The chemical problem at this site is to cover a strip of nonpolar side chains on two helices while satisfying the acidic and basic groups around it and the exposed backbone of a neighbouring strand. The target is a plasmid stabilization protein from Bacteroidota, possibly a single domain of it, and the binder is a 76-residue minibinder.

Target sequence: MGYKLITTPETEKDIDQAVKWYVNTHKQTAKRFIAELRDVQKYIYKNPKKIAVKYNNIHVAFLKKFPYGIHYTFNDNMITIVALFHTSENPQKWNKR

Starting binder: MEFSENDYLSIVLRYQFYYWNVKLNADGGEDTPEAEKIVKRRFEKSVKKLAKASGRDPAEVMKELFKLFRKFRKII

Computed backbone of the complex, before any changes:
Amino acid sequence: MGYKLITTPETEKDIDQAVKWYVNTHKQTAKRFIAELRDVQKYIYKNPKKIAVKYNNIHVAFLKKFPYGIHYTFNDNMITIVALFHTSENPQKWNKR
Amino acid sequence: MEFSENDYLSIVLRYQFYYWNVKLNADGGEDTPEAEKIVKRRFEKSVKKLAKASGRDPAEVMKELFKLFRKFRKII
């Protein structure tokens, strides 16, 4: 029996916006972005407790090659991805939640 | 309004991401017809939204996506 992973509608919009931006900038970059999103989500699924809480019981997993973090909660064997935020912006914006 | 190759590519990449989310849940649980339905529904929703935004028939948008998929078969 494994974890359940869901993605909020707000996160879906975040992903859609980022993908559209990279596709319109450089197609190879967009492919690499999606591949790394997959790799980080896979890591989160297998190791949801290993990434420390950053704020409001929310964990943040950063992409290695892209300036984004995946924000998620983990409760009762359920992983809820709640945001994909660009990390080059002011970190205080997501800490004011 | 005309859709660019980039518009279709962004749908392709998002569809692969959503399919992968369903697969992750299946790997930790049972692989079910319900999970496949969810993935199909989400993909169809994305196609319908794109078609509606352009005033185009969803079946025609799907055909164009399929042509672009053949062009980008090596992607991922």

All structures here are computed, and every change in binding is a prediction rather than a measurement.

The binder's first helix supplies most of the starting interface. Its Leu9, Leu13 and Phe17 cover nonpolar target residues including Val23, Val19, Ile34 and Ile15, while its Arg14 pairs with the target's Asp16. Each variant is made from the incumbent, the best design so far, and compared with it. Mutations are always in the binder.

What happens with Phe17 to Leu and Tyr18 to Gln?

Result: Predicted binding is improved, and this variant becomes the incumbent. Phe17 lies against the target's Ile15, Leu37 and Gln41; leucine keeps Ile15 and Leu37 and trades Gln41 for Ile34 and Arg38. Gln18 hydrogen-bonds to the target's Glu12, which tyrosine only rests against. A branched side chain may fit the nonpolar patch better, and an amide suits a carboxylate, but neither mutation can be credited alone.

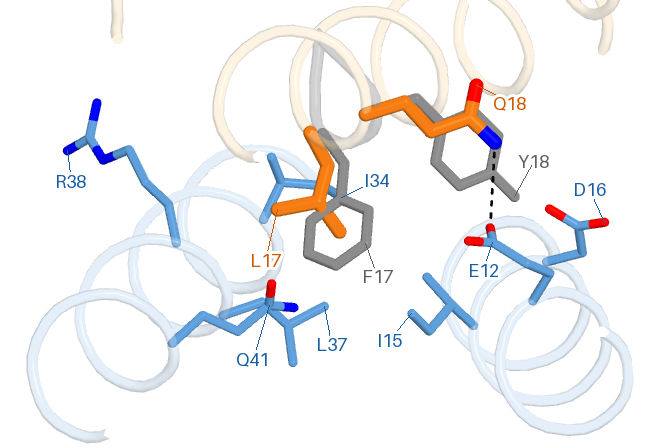
Phe17 to Leu and Tyr18 to Gln near the target's Glu12, Ile15, Ile34 and Leu37, with old side chains gray, new ones orange and target residues blue. In every panel, a dashed line is a polar contact in that particular model; the text counts only contacts that most of the models share.

How does Arg14 to Ser fare, together with Leu17 to Phe and Gln18 to Tyr?

Result: Predicted affinity falls. Arg14 forms salt bridges with the target's Glu12 and Asp16 and lies along Ile15 and Val19, whereas serine keeps only a hydrogen bond to Asp16. The returning Phe17 gives up the target's Ile34, Leu37 and Arg38 for Thr7 and Gln41. Tyr18 hydrogen-bonds to the target's Asp16 and Glu12 backbone, apparently too little to offset the lost charge pairing and packing.

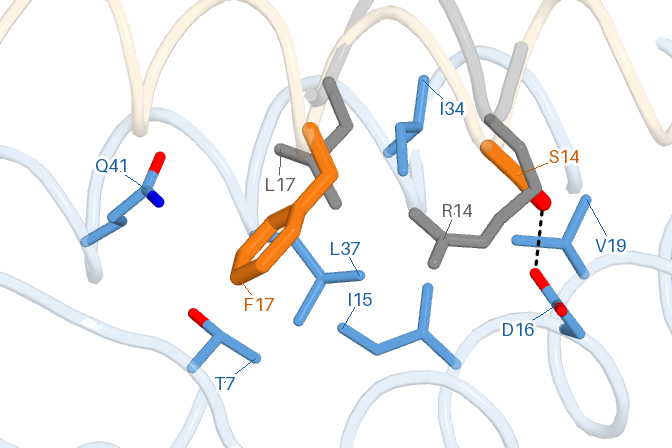
Leu17 to Phe and Arg14 to Ser, with the target's Ile15, Asp16, Val19, Ile34 and Leu37.

What follows from Leu9 to Glu, Asn25 to Leu and Ile75 to Tyr?

Result: There is a large predicted loss. Glu9 keeps leucine's contact with the target's Val23 but not with Lys27. Leu25 rests on the target's Leu5 but cannot hydrogen-bond to its backbone as asparagine does. Ile75 only grazes the target's Lys31, and tyrosine finds no lasting partner. A charge beside valine and an unsatisfied backbone group are both plausible costs.

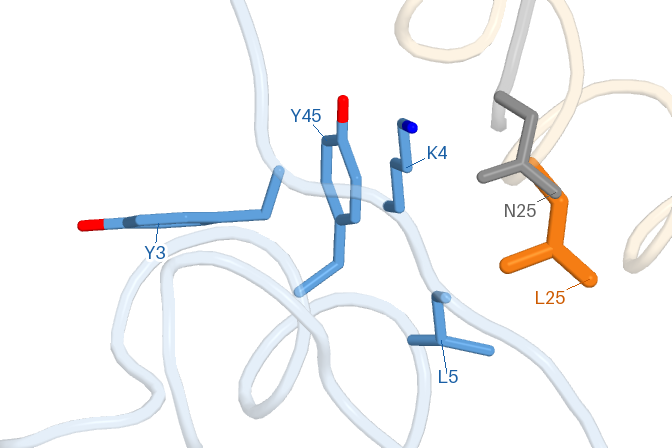
Asn25 to Leu beside the target's Tyr3, Lys4, Leu5 and Tyr45.

What about Leu9 to Met with Leu24 to His?

Result: Predicted binding is weaker. Methionine preserves the contacts with the target's Val23 and Lys27 and adds Lys31. Leu24 sits against the target's Lys42 and Tyr45, while histidine only brushes Tyr45. The thinner packing at 24 may be responsible, although the mutations are not separated.

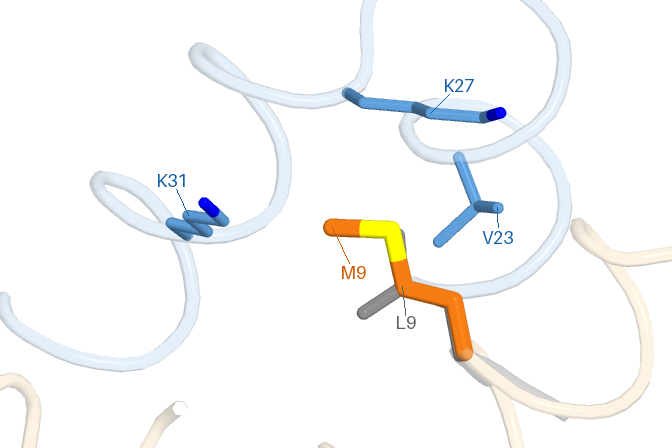
Leu9 to Met among the target's Val23, Lys27 and Lys31.

What does Asn6 to Lys do on its own?

Result: Predicted affinity falls sharply. Asn6 touches the target's Val23 and hydrogen-bonds to Asn24 and Lys27. Lysine still touches Val23 and Asn24 but loses those bonds, and the binder's Gln18 lets go of the target's Glu12. A likely reason is that a long, positive side chain is poorly placed so near the target's Lys27.

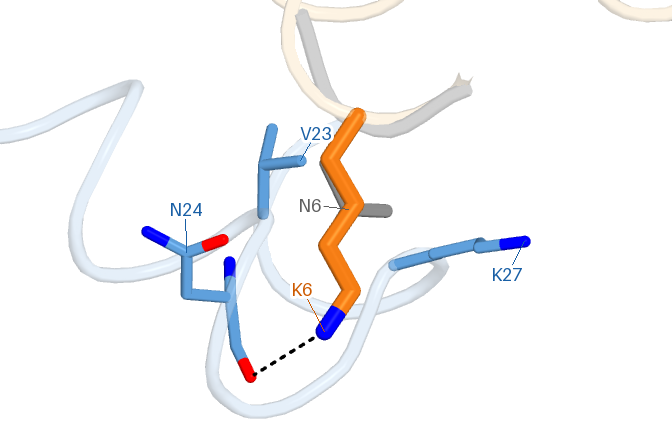
Asn6 to Lys, with the target's Val23, Asn24 and Lys27.

What is the effect of Trp20 to Ser, Glu30 to Gln and Arg42 to Lys?

Result: Predicted binding is stronger, and all three mutations pass into the new incumbent. Like glutamate, Gln30 lies against the target's Lys4, but it also hydrogen-bonds to the Gly2 backbone, perhaps because an amide can donate where a carboxylate cannot. Ser20 retains tryptophan's contact with the target's Arg38, suggesting that the large ring is dispensable. The binder's Lys42 loses arginine's salt bridge to the target's Glu12. Which mutation drives the gain is unresolved.

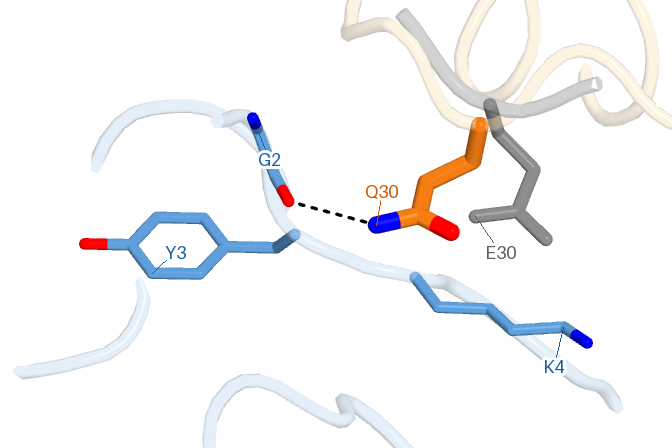
Glu30 to Gln beside the target's Gly2, Tyr3 and Lys4.

How do Asn6 to Ser, Ser10 to Asn and Asn21 to His compare?

Result: Predicted binding is essentially unchanged, so the incumbent stays. Ser6 hydrogen-bonds to the target's Lys27 in place of asparagine's contacts with Val23 and Asn24. Position 10 remains at the fringe of the target's Val19, Lys20 and Val23. His21 exchanges a hydrogen bond to the target's Gln41 for bonds to Thr7 and the Leu5 backbone. These neutral polar groups seem to swap partners with little net effect.

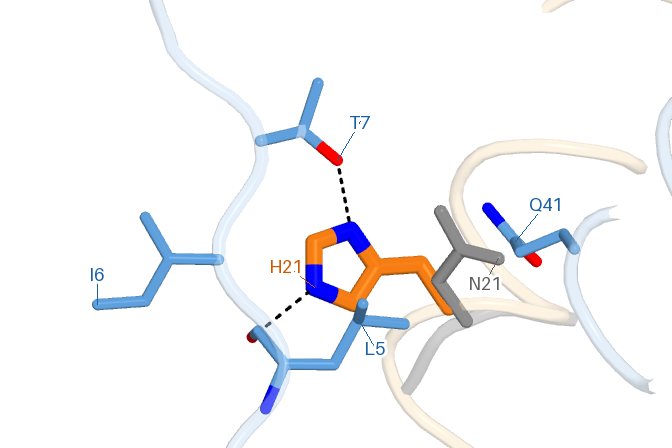
Asn21 to His, with the target's Leu5, Ile6, Thr7 and Gln41.

What comes of Leu17 to Arg, Leu24 to Pro and Gly28 to Ser?

Result: The predicted loss is large. The variant cannot be placed reliably on the target, so its contacts are unknown. In the incumbent, Leu17 fills the patch around the target's Ile15, Ile34 and Leu37, Leu24 covers Tyr45, and Gly28 bonds backbone to backbone with Gly2. Arginine could bury a charge, proline could distort the helix, and serine could crowd that close approach.

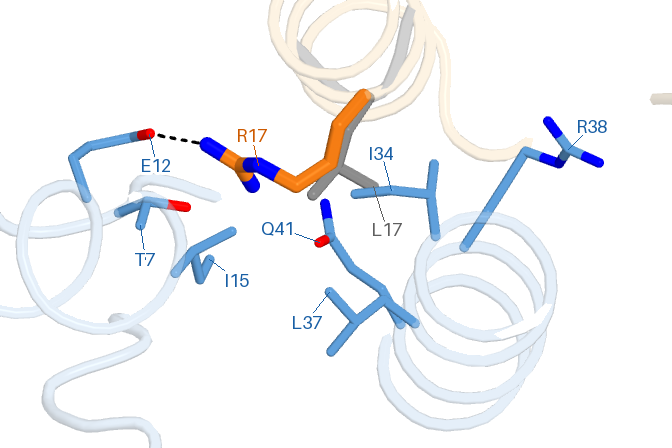
Leu17 to Arg, with the target's Ile15, Ile34, Leu37 and Arg38.

Where do Arg14 to His and Leu24 to Asp lead?

Result: Predicted binding is much weaker. His14 still touches the target's Glu12, Ile15 and Asp16, but a hydrogen bond to Glu12 replaces arginine's salt bridges, and the Val19 contact goes. Asp24 leaves the target's Lys42 and Tyr45 to pair with Arg38. That new salt bridge apparently cannot repay what is lost at the two positions.

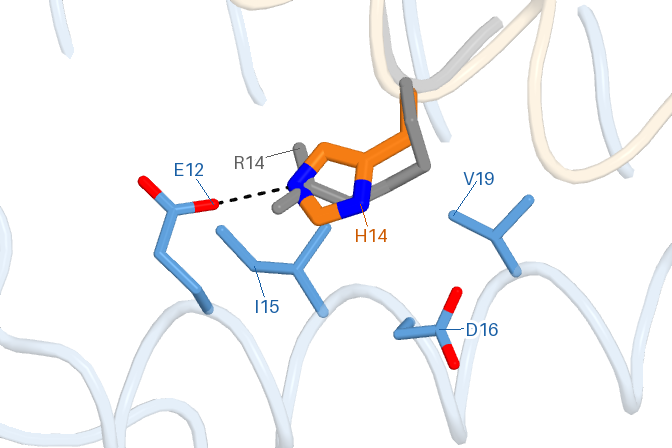
Arg14 to His among the target's Glu12, Ile15, Asp16 and Val19.

What happens with Leu24 to Tyr and Ile75 to Gln?

Result: The pair is expected to reduce affinity. Tyr24 keeps leucine's contacts with the target's Lys42 and Tyr45 and adds a backbone hydrogen bond to Tyr45. Gln75 hydrogen-bonds to the target's Lys31, where isoleucine simply rests. The local contacts do not explain the loss, though the binder's Leu13 and Arg14 both slip off the target's Val19.

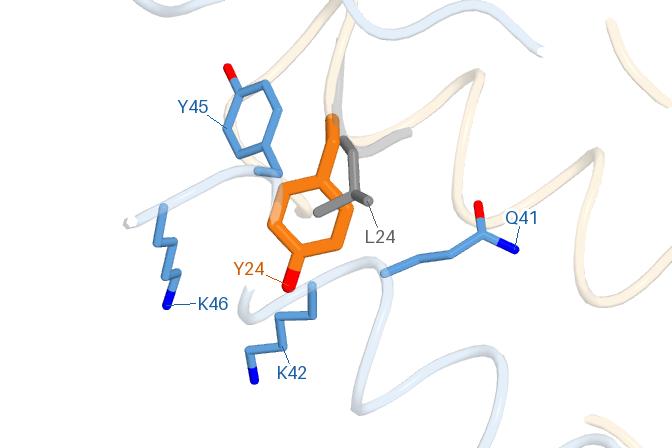
Leu24 to Tyr near the target's Gln41, Lys42, Tyr45 and Lys46.

What about Leu9 to Gln, Ser10 to Ile and Leu24 to Asn?

Result: Predicted affinity holds about level, and the incumbent is kept. Gln9 retains the target's Val23 but loses Lys27. Asn24 loses the target's Lys42 but stays on Tyr45, with a backbone hydrogen bond to it. Ile10 settles onto the target's Val19, Lys20 and Val23, which serine hardly reaches. Its added nonpolar surface may compensate for the two missing leucines.

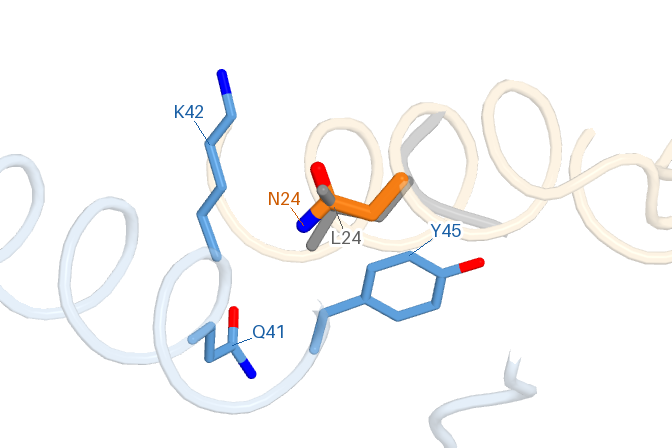
Leu24 to Asn, with the target's Gln41, Lys42 and Tyr45.

What does Lys42 to Ile do alone?

Result: Predicted binding is greatly reduced. Neither side chain, on the binder's second helix, holds a steady contact with the target, so the effect seems indirect. The binder's Gln18, Gly28 and Gln30 lose their contacts with the target's Glu12, Gly2 and Lys4, respectively. Isoleucine may alter how the binder's helices sit together, or remove a helpful positive charge near the target's Glu12.

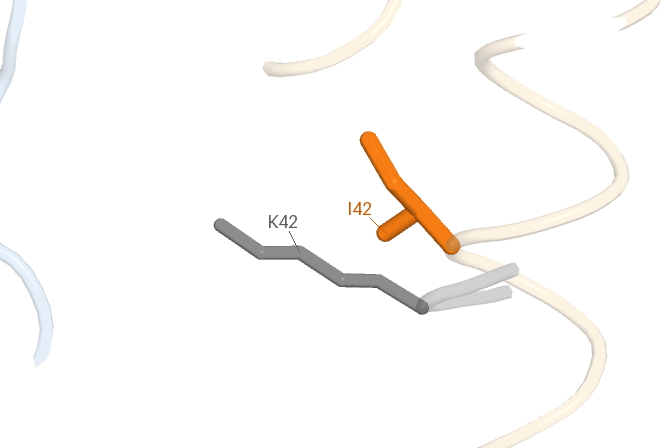
Lys42 to Ile, with the old binder laid onto the new pose and no target residue close enough to draw.

How does Asn21 to Lys fare with Leu24 to Ala?

Result: Predicted affinity drops steeply. Lys21 gives up the hydrogen bond to the target's Gln41 but reaches Leu5, hydrogen-bonds to Thr7 and forms a salt bridge with Glu12. Ala24 stays on the target's Tyr45, with a backbone hydrogen bond, and loses Lys42. Elsewhere, the binder's Arg14, Leu17 and Gly28 part from the target's Val19, Ile34 and Gly2, so the new bonds may come at the expense of the helix's overall fit.

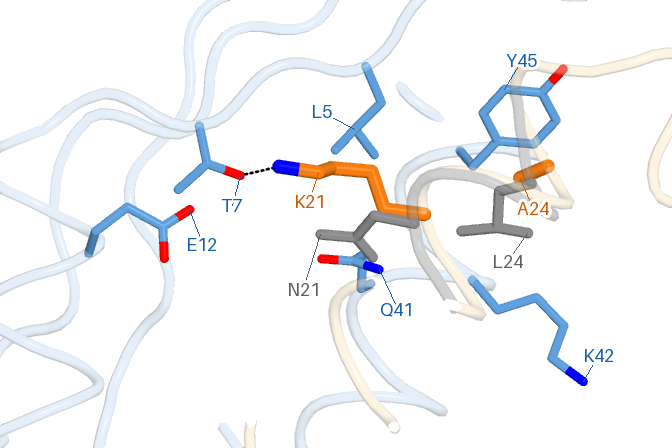
Asn21 to Lys and Leu24 to Ala, with the target's Leu5, Thr7, Glu12, Gln41, Lys42 and Tyr45.

What follows from Ser20 to Ala and Gln30 to Asn?

Result: There is no clear predicted gain or loss, and neither mutation is kept. Alanine touches the target's Arg38 as serine does, suggesting that the hydroxyl matters little. Asn30 preserves the bond to the target's Gly2 backbone, adds one to the Tyr3 backbone, and rests on Met1 instead of Lys4. Either amide seems to serve.

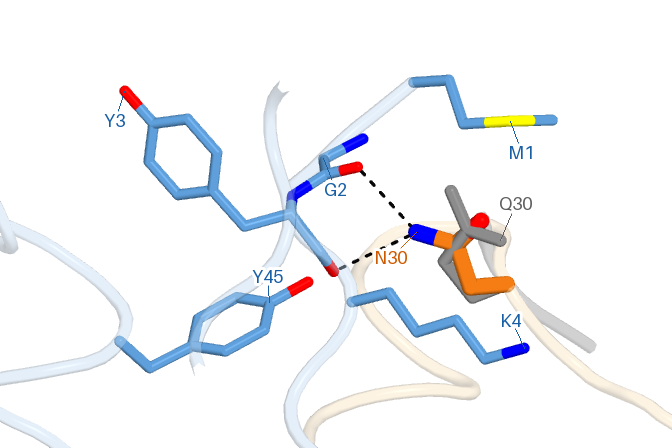
Gln30 to Asn beside the target's Met1, Gly2, Tyr3 and Lys4.

What is the effect of Gln18 to Arg alone?

Result: This mutation is expected to enhance affinity, and the variant becomes the incumbent. Glutamine hydrogen-bonds to the target's Glu12, whereas arginine forms salt bridges with both Glu12 and Asp16. These acids lie one helical turn apart, and a long side chain with a broad, positive tip seems well suited to spanning them.

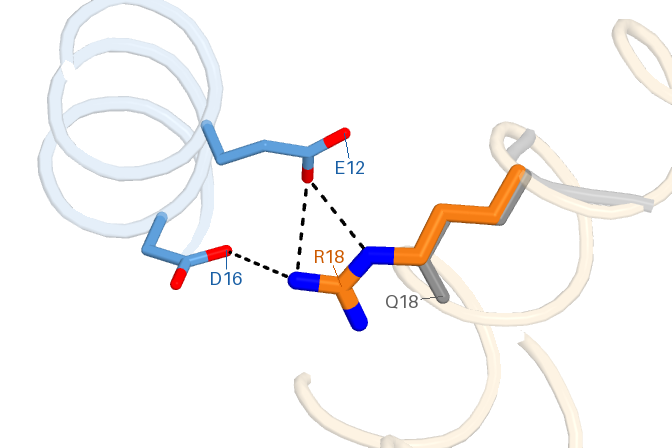
Gln18 to Arg, with the target's Glu12 and Asp16.

What comes of combining Asn21 to Lys with Lys42 to Ile?

Result: Predicted binding is far weaker. Lys21 stays on the target's Leu5 and again trades Gln41 for Thr7 and Glu12. The binder's Lys42 just grazes the target's Glu12, and isoleucine makes no lasting contact. The binder's Gly28 and Gln30 again lose the target's Gly2 and Lys4. Since Ile42 is costly by itself, Lys21 cannot be assigned a share of the loss.

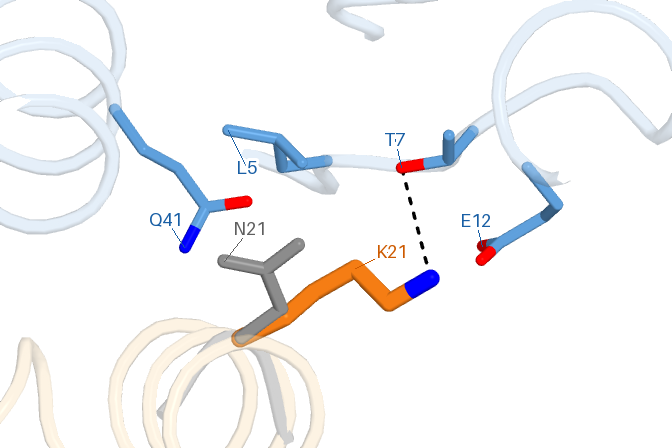
Asn21 to Lys, with the target's Leu5, Thr7, Glu12 and Gln41.

The best design overall carries Phe17 to Leu, Tyr18 to Arg (by way of Gln), Trp20 to Ser, Glu30 to Gln and Arg42 to Lys. Its predicted binding is far stronger than that of the starting binder, and its interface is modelled with confidence.

Final binder: MEFSENDYLSIVLRYQLRYSNVKLNADGGQDTPEAEKIVKRKFEKSVKKLAKASGRDPAEVMKELFKLFRKFRKII

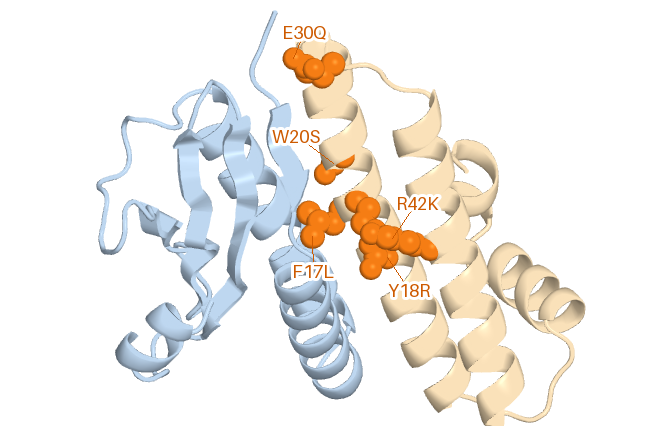
The whole final complex, with the target pale blue, the binder pale orange and side chains that differ from the start as orange spheres.

For this target, the predictions favor a helix with leucines at binder positions 9, 13 and 17, covering the target's strip from Val23 to Leu37, although Leu13 is never varied. They favor arginine at 14 and 18, facing the target's Glu12 and Asp16, with the clearest evidence at 18. Leucine at 24 suits the target's Tyr45, though a variant with polar residues at 9 and 24 holds level when it also has Ile10.

Around the edges, the predictions favor neutral polar side chains at binder positions 6 and 21 and a small one at 20. Asn25, Gly28 and an amide at 30 meet the exposed backbone near the target's N-terminus. Lysine is preferred to isoleucine at binder position 42, despite scarcely touching the target.

The clearest things to avoid are Lys6 and Ile42, each a large predicted loss alone. Charges at 9, 17 or 24, proline within the helix, lysine at 21 and shorter replacements for Arg14 appear only in variants with weaker predicted binding, always alongside other mutations. A new salt bridge is not enough to raise predicted affinity if packing is lost elsewhere.